Q: The target is a 3D domain-containing protein from Actinomycetes, and the design is a 78-residue minibinder.

Target: MAGAVAYRAFRNGQALQWISDWGQPTLTVTDNNPCQNANYQLYAMSDPSGSEPSIGQISTAYRVGSDGKLAPWSLPKGTVLNYRVTSYNDTGQTALGYNAGSGFCAVDARNIPWGTRFTVPGYGSCYAADIGSWIKDDIVDVWLPGNQANDWGIQRLNLVVS

Starting binder: MKGLKVEKYEVNPFTQVLIFSREDSKKTVYEVIEVNTEDNTVKYVTIVIDYEKGTRTIVVEALEGITVEEIKKIIDSV

Folding the sequences together gives this model.
Amino acid sequence: MAGAVAYRAFRNGQALQWISDWGQPTLTVTDNNPCQNANYQLYAMSDPSGSEPSIGQISTAYRVGSDGKLAPWSLPKGTVLNYRVTSYNDTGQTALGYNAGSGFCAVDARNIPWGTRFTVPGYGSCYAADIGSWIKDDIVDVWLPGNQANDWGIQRLNLVVS
Amino acid sequence: MKGLKVEKYEVNPFTQVLIFSREDSKKTVYEVIEVNTEDNTVKYVTIVIDYEKGTRTIVVEALEGITVEEIKKIIDSV
Repeated sequence: MAGAVAYRAFRNGQALQWISDWGQPTLTVTDNNPCQNANYQLYAMSDPSGSEPSIGQISTAYRVGSDGKLAPWSLPKGTVLNYRVTSYNDTGQTALGYNAGSGFCAVDARNIPWGTRFTVPGYGSCYAADIGSWIKDDIVDVWLPGNQANDWGIQRLNLVVS
Repeated sequence: MKGLKVEKYEVNPFTQVLIFSREDSKKTVYEVIEVNTEDNTVKYVTIVIDYEKGTRTIVVEALEGITVEEIKKIIDSV
């Protein structure tokens, strides 16, 4: 992957494997002790410590459910998430490489797959494309320009997946 | 392996996934084409659930030189 120095694999938010980028044509991850209800996410990393996915996911997240069948892991349309919503106004690129701006948000990618779109009351539609070191668990960080971000505060809202 | 199964998913408005699967008593093999129209990428993913070894293996390859539009046309035809 362009700009990557490593790849991290996660199962249910738990680090499973760290893989150096040495120019391999494919990325292979093996789970040698799988569990029921396993959600898999693979990230490209530009930081050799692997603490932040600064490049983003390299594929859709996948779930192997209790029935042993594979499907893409996504939140169903209409899912309601009771979350603490904060705001930020940083410029630059999101974790997925978009220019940060209105309509993008930072999420905990262990719980909300990147690529998820949801409605935030009082904000509008939000596309999960970013991360933050404090954006964990039930926190979502919506992008707002300048002083509007300062005025947002912290609001507990029911987000609705689109 | 018997019975090729094909499933199509719209993961979100920008991501479509086509999954081909075959299963026998020893394993299930999933071959997956992912298309993302936001970043114009195509990924090929193979997932093997190996019941004999008790492992799951995921292999990801970025397909370069092929357009999202070409692959989306194939997906829409299924």

What is the site like?

A: It is mostly strands, with adjoining loops. The binder pairs backbones with target L27, V29 and D31, and lays side chains against target Y40, Y62, L70 and P72. Nothing here is measured: all structures and effects on binding are model predictions. Each mutant is compared with the reference, the best design so far.

Q: In the binder's fourth strand, I47 rests on target L70, while helix residue S77 has no lasting target contact. Does I47W/S77A hold the target more firmly than the starting design?

A: Yes, more firmly, by prediction, and it becomes the reference. W47 reaches target Y40 and Y62 as well as L70, while A77 stays off the interface. The broad indole plausibly suits this aromatic patch, though the swaps aren't tested separately.

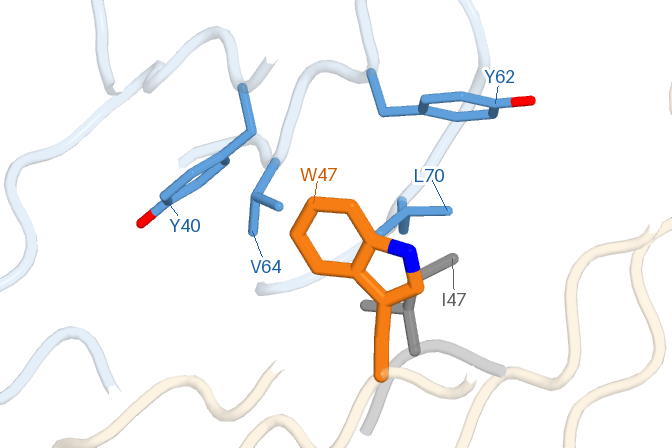
I47W is shown with target Y40, Y62, V64 and L70, with the old side chain gray, the new one orange and target residues blue. The close-ups each come from a single predicted structure, whose polar contacts are dashed; the text follows the consensus of the predictions, so the two can differ.

Q: Binder V11 lies against target T60 and P72, and binder V32 against target Y62. Where does V11R/V32G land relative to the reference?

A: On par in the predictions, so the reference stays. R11 hydrogen-bonds with target P72's backbone and with S74, while G32 loses Y62. A gain may offset a loss, or both may matter little.

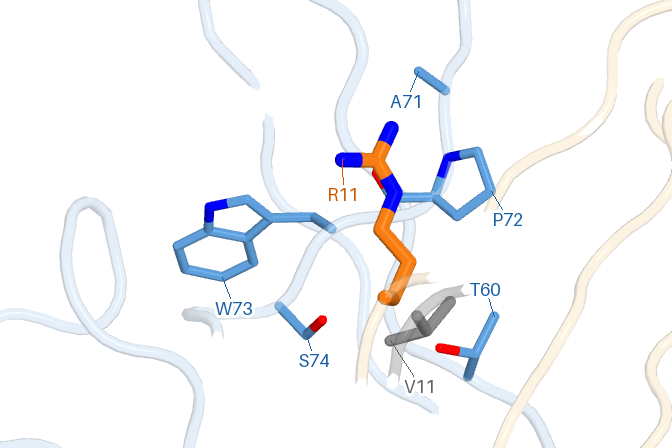
V11R is shown with target T60, A71, P72, W73 and S74.

Q: Binder I49 grazes target V64, and Y51, in a binder loop, makes no consistent contact. What is the net effect of I49K/Y51W?

A: A large predicted loss in binding. K49 hydrogen-bonds to target G68's backbone, and W51 still finds no partner. A charge may sit poorly beside nonpolar V64, but either swap could be responsible.

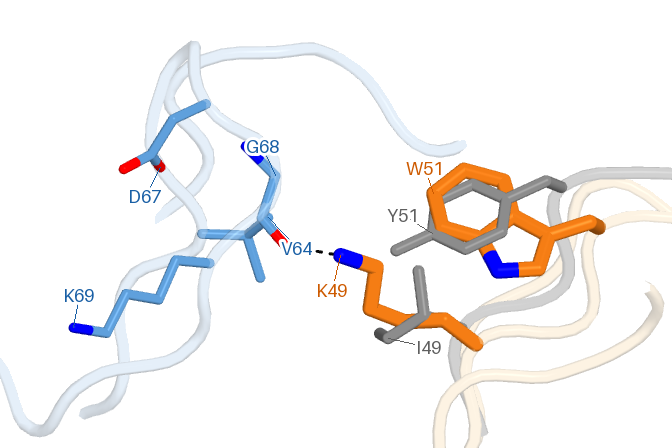
I49K/Y51W is shown with target V64, D67, G68 and K69.

Q: E7, in the binder's first strand, forms a salt bridge with target K69. What's E7Q likely to do to binding?

A: Likely nothing, so E7 stays. Neutral glutamine gives up the bridge, which suggests this charge pair contributes little.

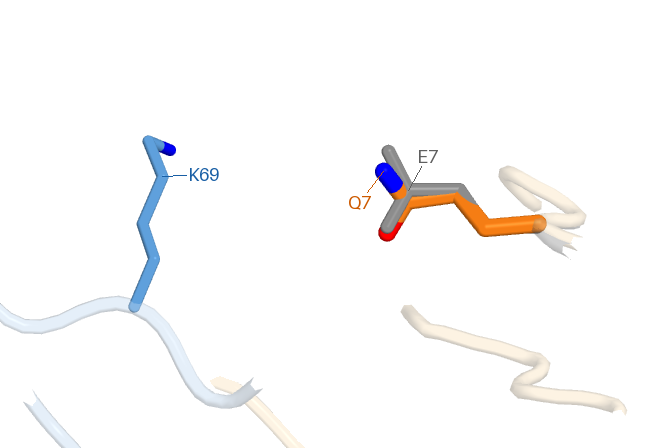
E7Q is shown with target K69.

Q: R56, in the binder's fifth strand, pairs backbones with target D31, touches P34, Y40 and V64, and hydrogen-bonds to Y40 and the C35 backbone. What would you anticipate from R56K?

A: A steep predicted decline. Lysine keeps the D31 and C35 bonds and still touches Y40, but loses P34, V64 and the Y40 hydrogen bond. Charge alone seems insufficient; arginine's flat guanidinium offers more surface and more hydrogen-bond donors.

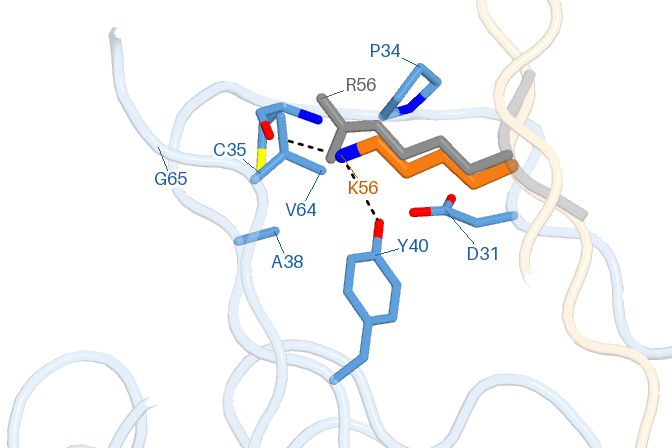
R56K is shown with target D31, P34, C35, A38, Y40, V64 and G65.

Q: Back to V32, which meets target Y62 from the binder's third strand. Is the interaction likely to be reinforced by V32W?

A: No, likely undermined, and badly. W32 touches target L70 as well as Y62, yet binder W47 already occupies that patch. Since glycine is tolerated here alongside V11R, crowding is a reasonable guess.

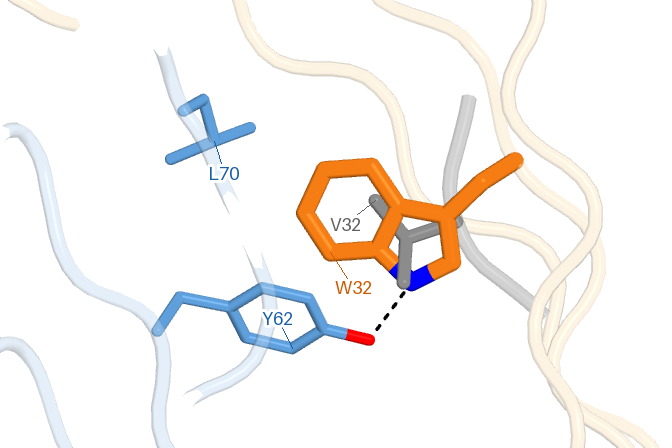
V32W is shown with target Y62 and L70.

Q: On the same strand, binder E34 hydrogen-bonds to target T60 and Y62. Does E34M leave the target bound more firmly than the reference does?

A: No, less firmly, the model predicts. Methionine only brushes those residues, probably because it cannot match a carboxylate as a partner for their hydroxyls.

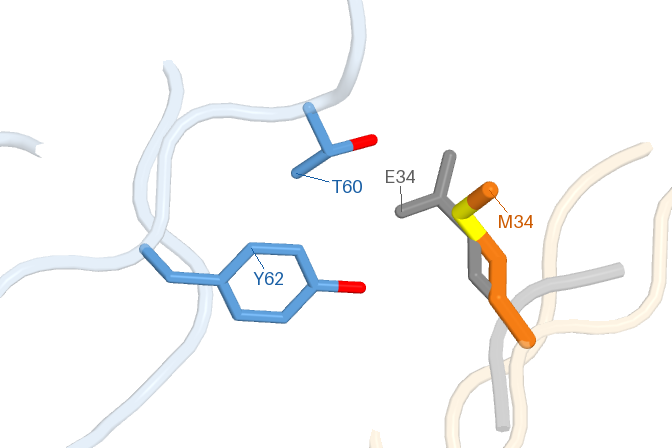
E34M is shown with target T60 and Y62.

Q: Binder I19, in the second strand, lightly touches target L70, A71 and P72. Changing it together with E34, the partner of target T60 and Y62, where does I19M/E34P land?

A: Far below the reference, with no reliable bound arrangement predicted, so there are no contacts to interpret. Proline lacks the carboxylate and tends to disrupt strands, but I19M may contribute too.

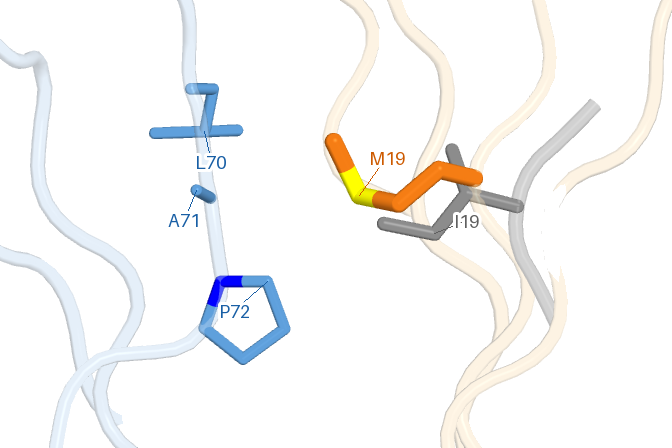
I19M is shown with target L70, A71 and P72.

Q: Binder K5, in the first strand, sits near target K69, a like charge. What is the net effect of K5R?

A: No net effect is predicted, so K5 stays. Arginine is also positive, so any repulsion presumably remains.

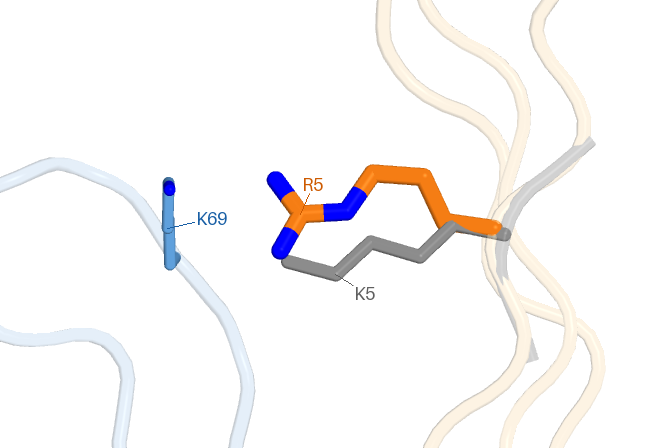
K5R is shown with target K69.

Q: Binder V17 contacts target Y62 and P72, and binder R56 has its network around target Y40. What's V17A/R56N likely to do to binding?

A: Likely diminish it greatly. A17 loses P72 and only skims Y62. N56 retains D31, P34 and Y40, hydrogen bonds included, but misses C35 and V64. Both replacements for R56 lose V64, hinting that its reach matters, though V17A may share the blame here.

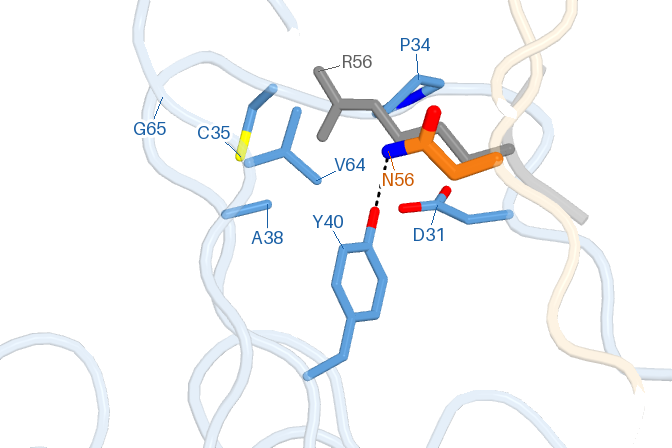
R56N is shown with target D31, P34, C35, A38, Y40, V64 and G65.

Q: Next along the fifth strand, binder T57 hydrogen-bonds to target T30. What outcome would you anticipate from T57F?

A: A sharp decline in predicted binding. F57 loses that bond and makes only glancing contact with target T28 and V29, while binder T55 loses target N32. A bulky ring probably fits poorly where the strands pair.

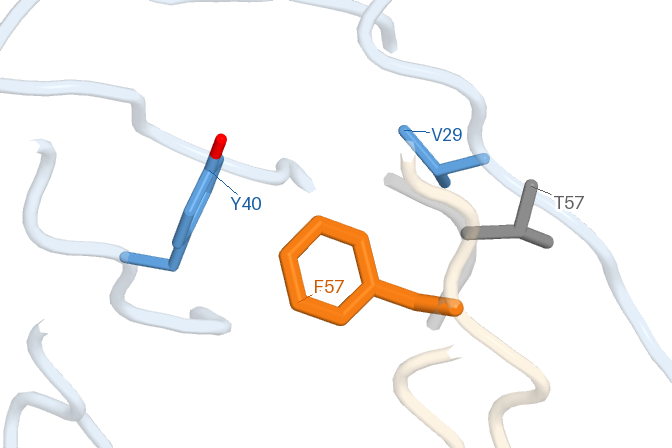
T57F is shown with target V29 and Y40, with the old binder laid onto the new pose.

Q: Binder I58 pairs backbones with target V29. Is the interaction likely to be reinforced by I58M?

A: No, likely left as is, and I58 stays. Methionine keeps the pairing and touches target V29, L42 and Y62, but binder V11 and E34 lose contacts with target T60. The position seems to accept another sizeable nonpolar side chain.

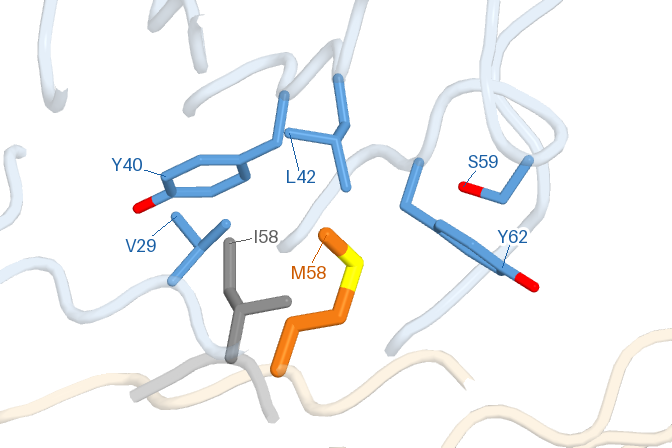
I58M is shown with target V29, Y40, L42, S59 and Y62.

Q: K43, in the binder's fourth strand, has only a faint contact with target Q57. Does K43L leave the target bound more firmly?

A: Yes, more firmly, according to the model, and it joins I47W/S77A in the reference. L43 nestles against target M1 and Y7. Binder V42 gains a backbone bond with M1, and binder V60 gains side-chain contacts with target L27 and L42. Leucine probably suits these nonpolar neighbors better than a charge does.

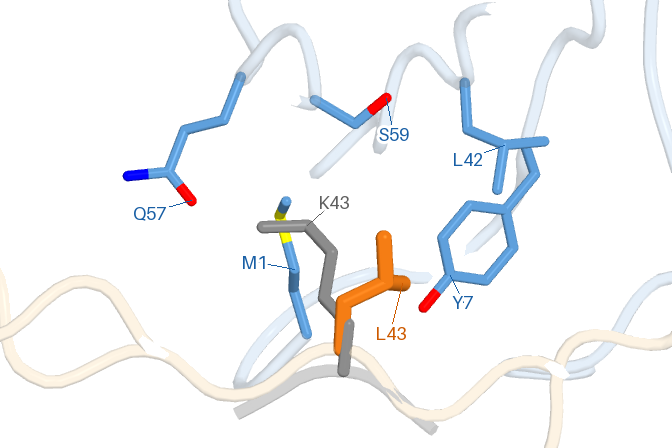
K43L is shown with target M1, Y7, L42, Q57 and S59.

Q: Binder E34 now hydrogen-bonds to target T60's backbone and to the T60 and Y62 side chains, while binder E61 just brushes target P25 and T26. Where does E34L/E61D land?

A: Far below the reference in predicted binding. L34 touches T60 without hydrogen bonds, D61 rests against T26, and binder V42 loses its bond to target M1. As with E34M, missing polar bonds are a likely cause, though E61D's share is unknown.

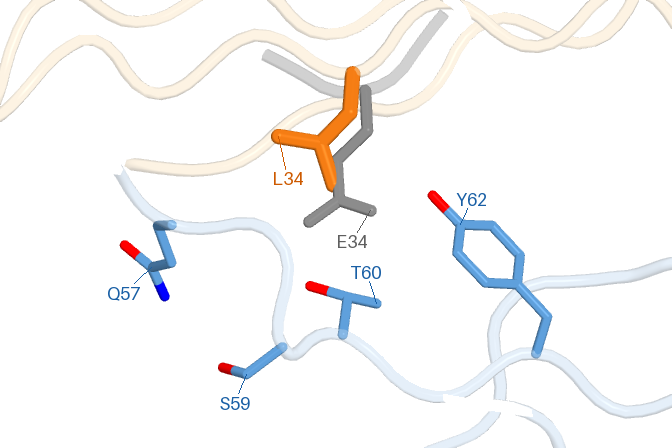
E34L is shown with target Q57, S59, T60 and Y62.

Q: Binder V59, in the fifth strand, sits at the fringe of target L27 and T28. What is the net effect of V59K?

A: Essentially none is predicted, so V59 stays. Lysine makes the same light contacts, suggesting that this side chain is peripheral.

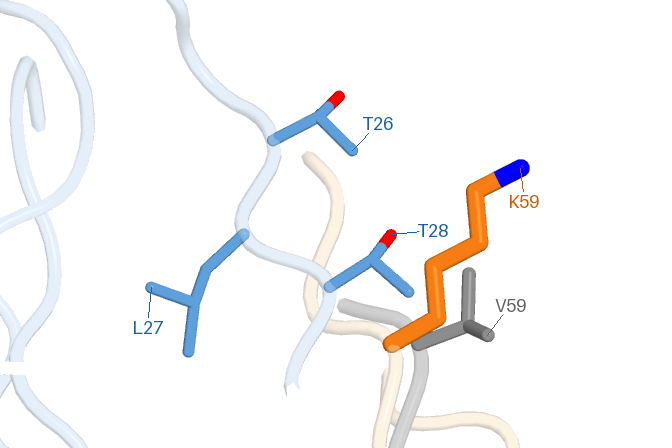
V59K is shown with target T26, L27 and T28.

Q: Binder E34 has its bonds to target T60 and Y62, and binder I58 now touches target V29 and Y40. What's E34N/I58V likely to do to binding?

A: Likely diminish it. N34 still hydrogen-bonds to both side chains but loses the T60 backbone. V58 keeps its pairing with V29 and trades Y40 for target L42. Both new residues are shorter, so lost reach at either could explain it.

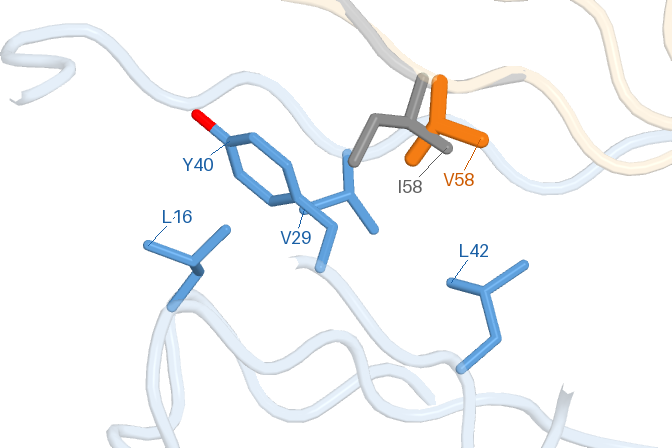
I58V is shown with target L16, V29, Y40 and L42.

Q: Which design comes out best overall?

A: K43L/I47W/S77A, which is predicted to bind better than the start, with a confidently modelled interface.

Final binder: MKGLKVEKYEVNPFTQVLIFSREDSKKTVYEVIEVNTEDNTVLYVTWVIDYEKGTRTIVVEALEGITVEEIKKIIDAV

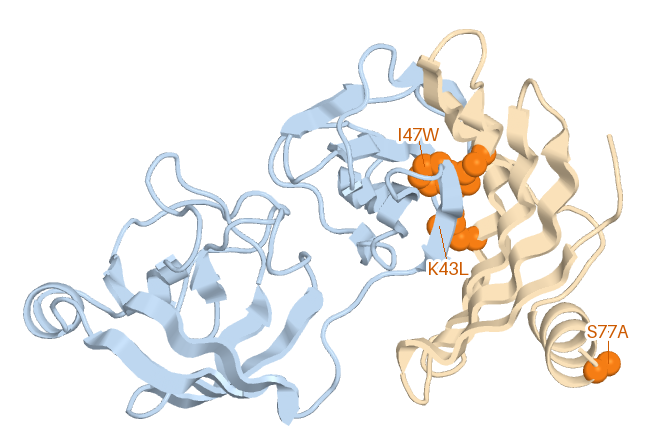
The final complex is shown with the target pale blue, the binder pale orange and the side chains that differ from the start as orange spheres.

Q: So what does this target want from a binder?

A: The predictions favor a strand paired with target L27, V29 and D31. Along it, they prefer arginine at binder position 56, reaching target C35, Y40 and V64, threonine at 57 beside target T30, and isoleucine or methionine at 58.

They also favor leucine at binder 43 against target M1 and Y7, and glutamate at 34 for target T60 and Y62, since every mutant replacing it does worse. The best design has tryptophan at 47 across target Y40, Y62 and L70, though its benefit is seen only together with S77A.

Binder positions 5, 7 and 59 tolerate the swaps tried. The predictions argue against bulky aromatics at 32 or 57, shorter residues at 56, nonpolar ones at 34, and the I49K/Y51W pair.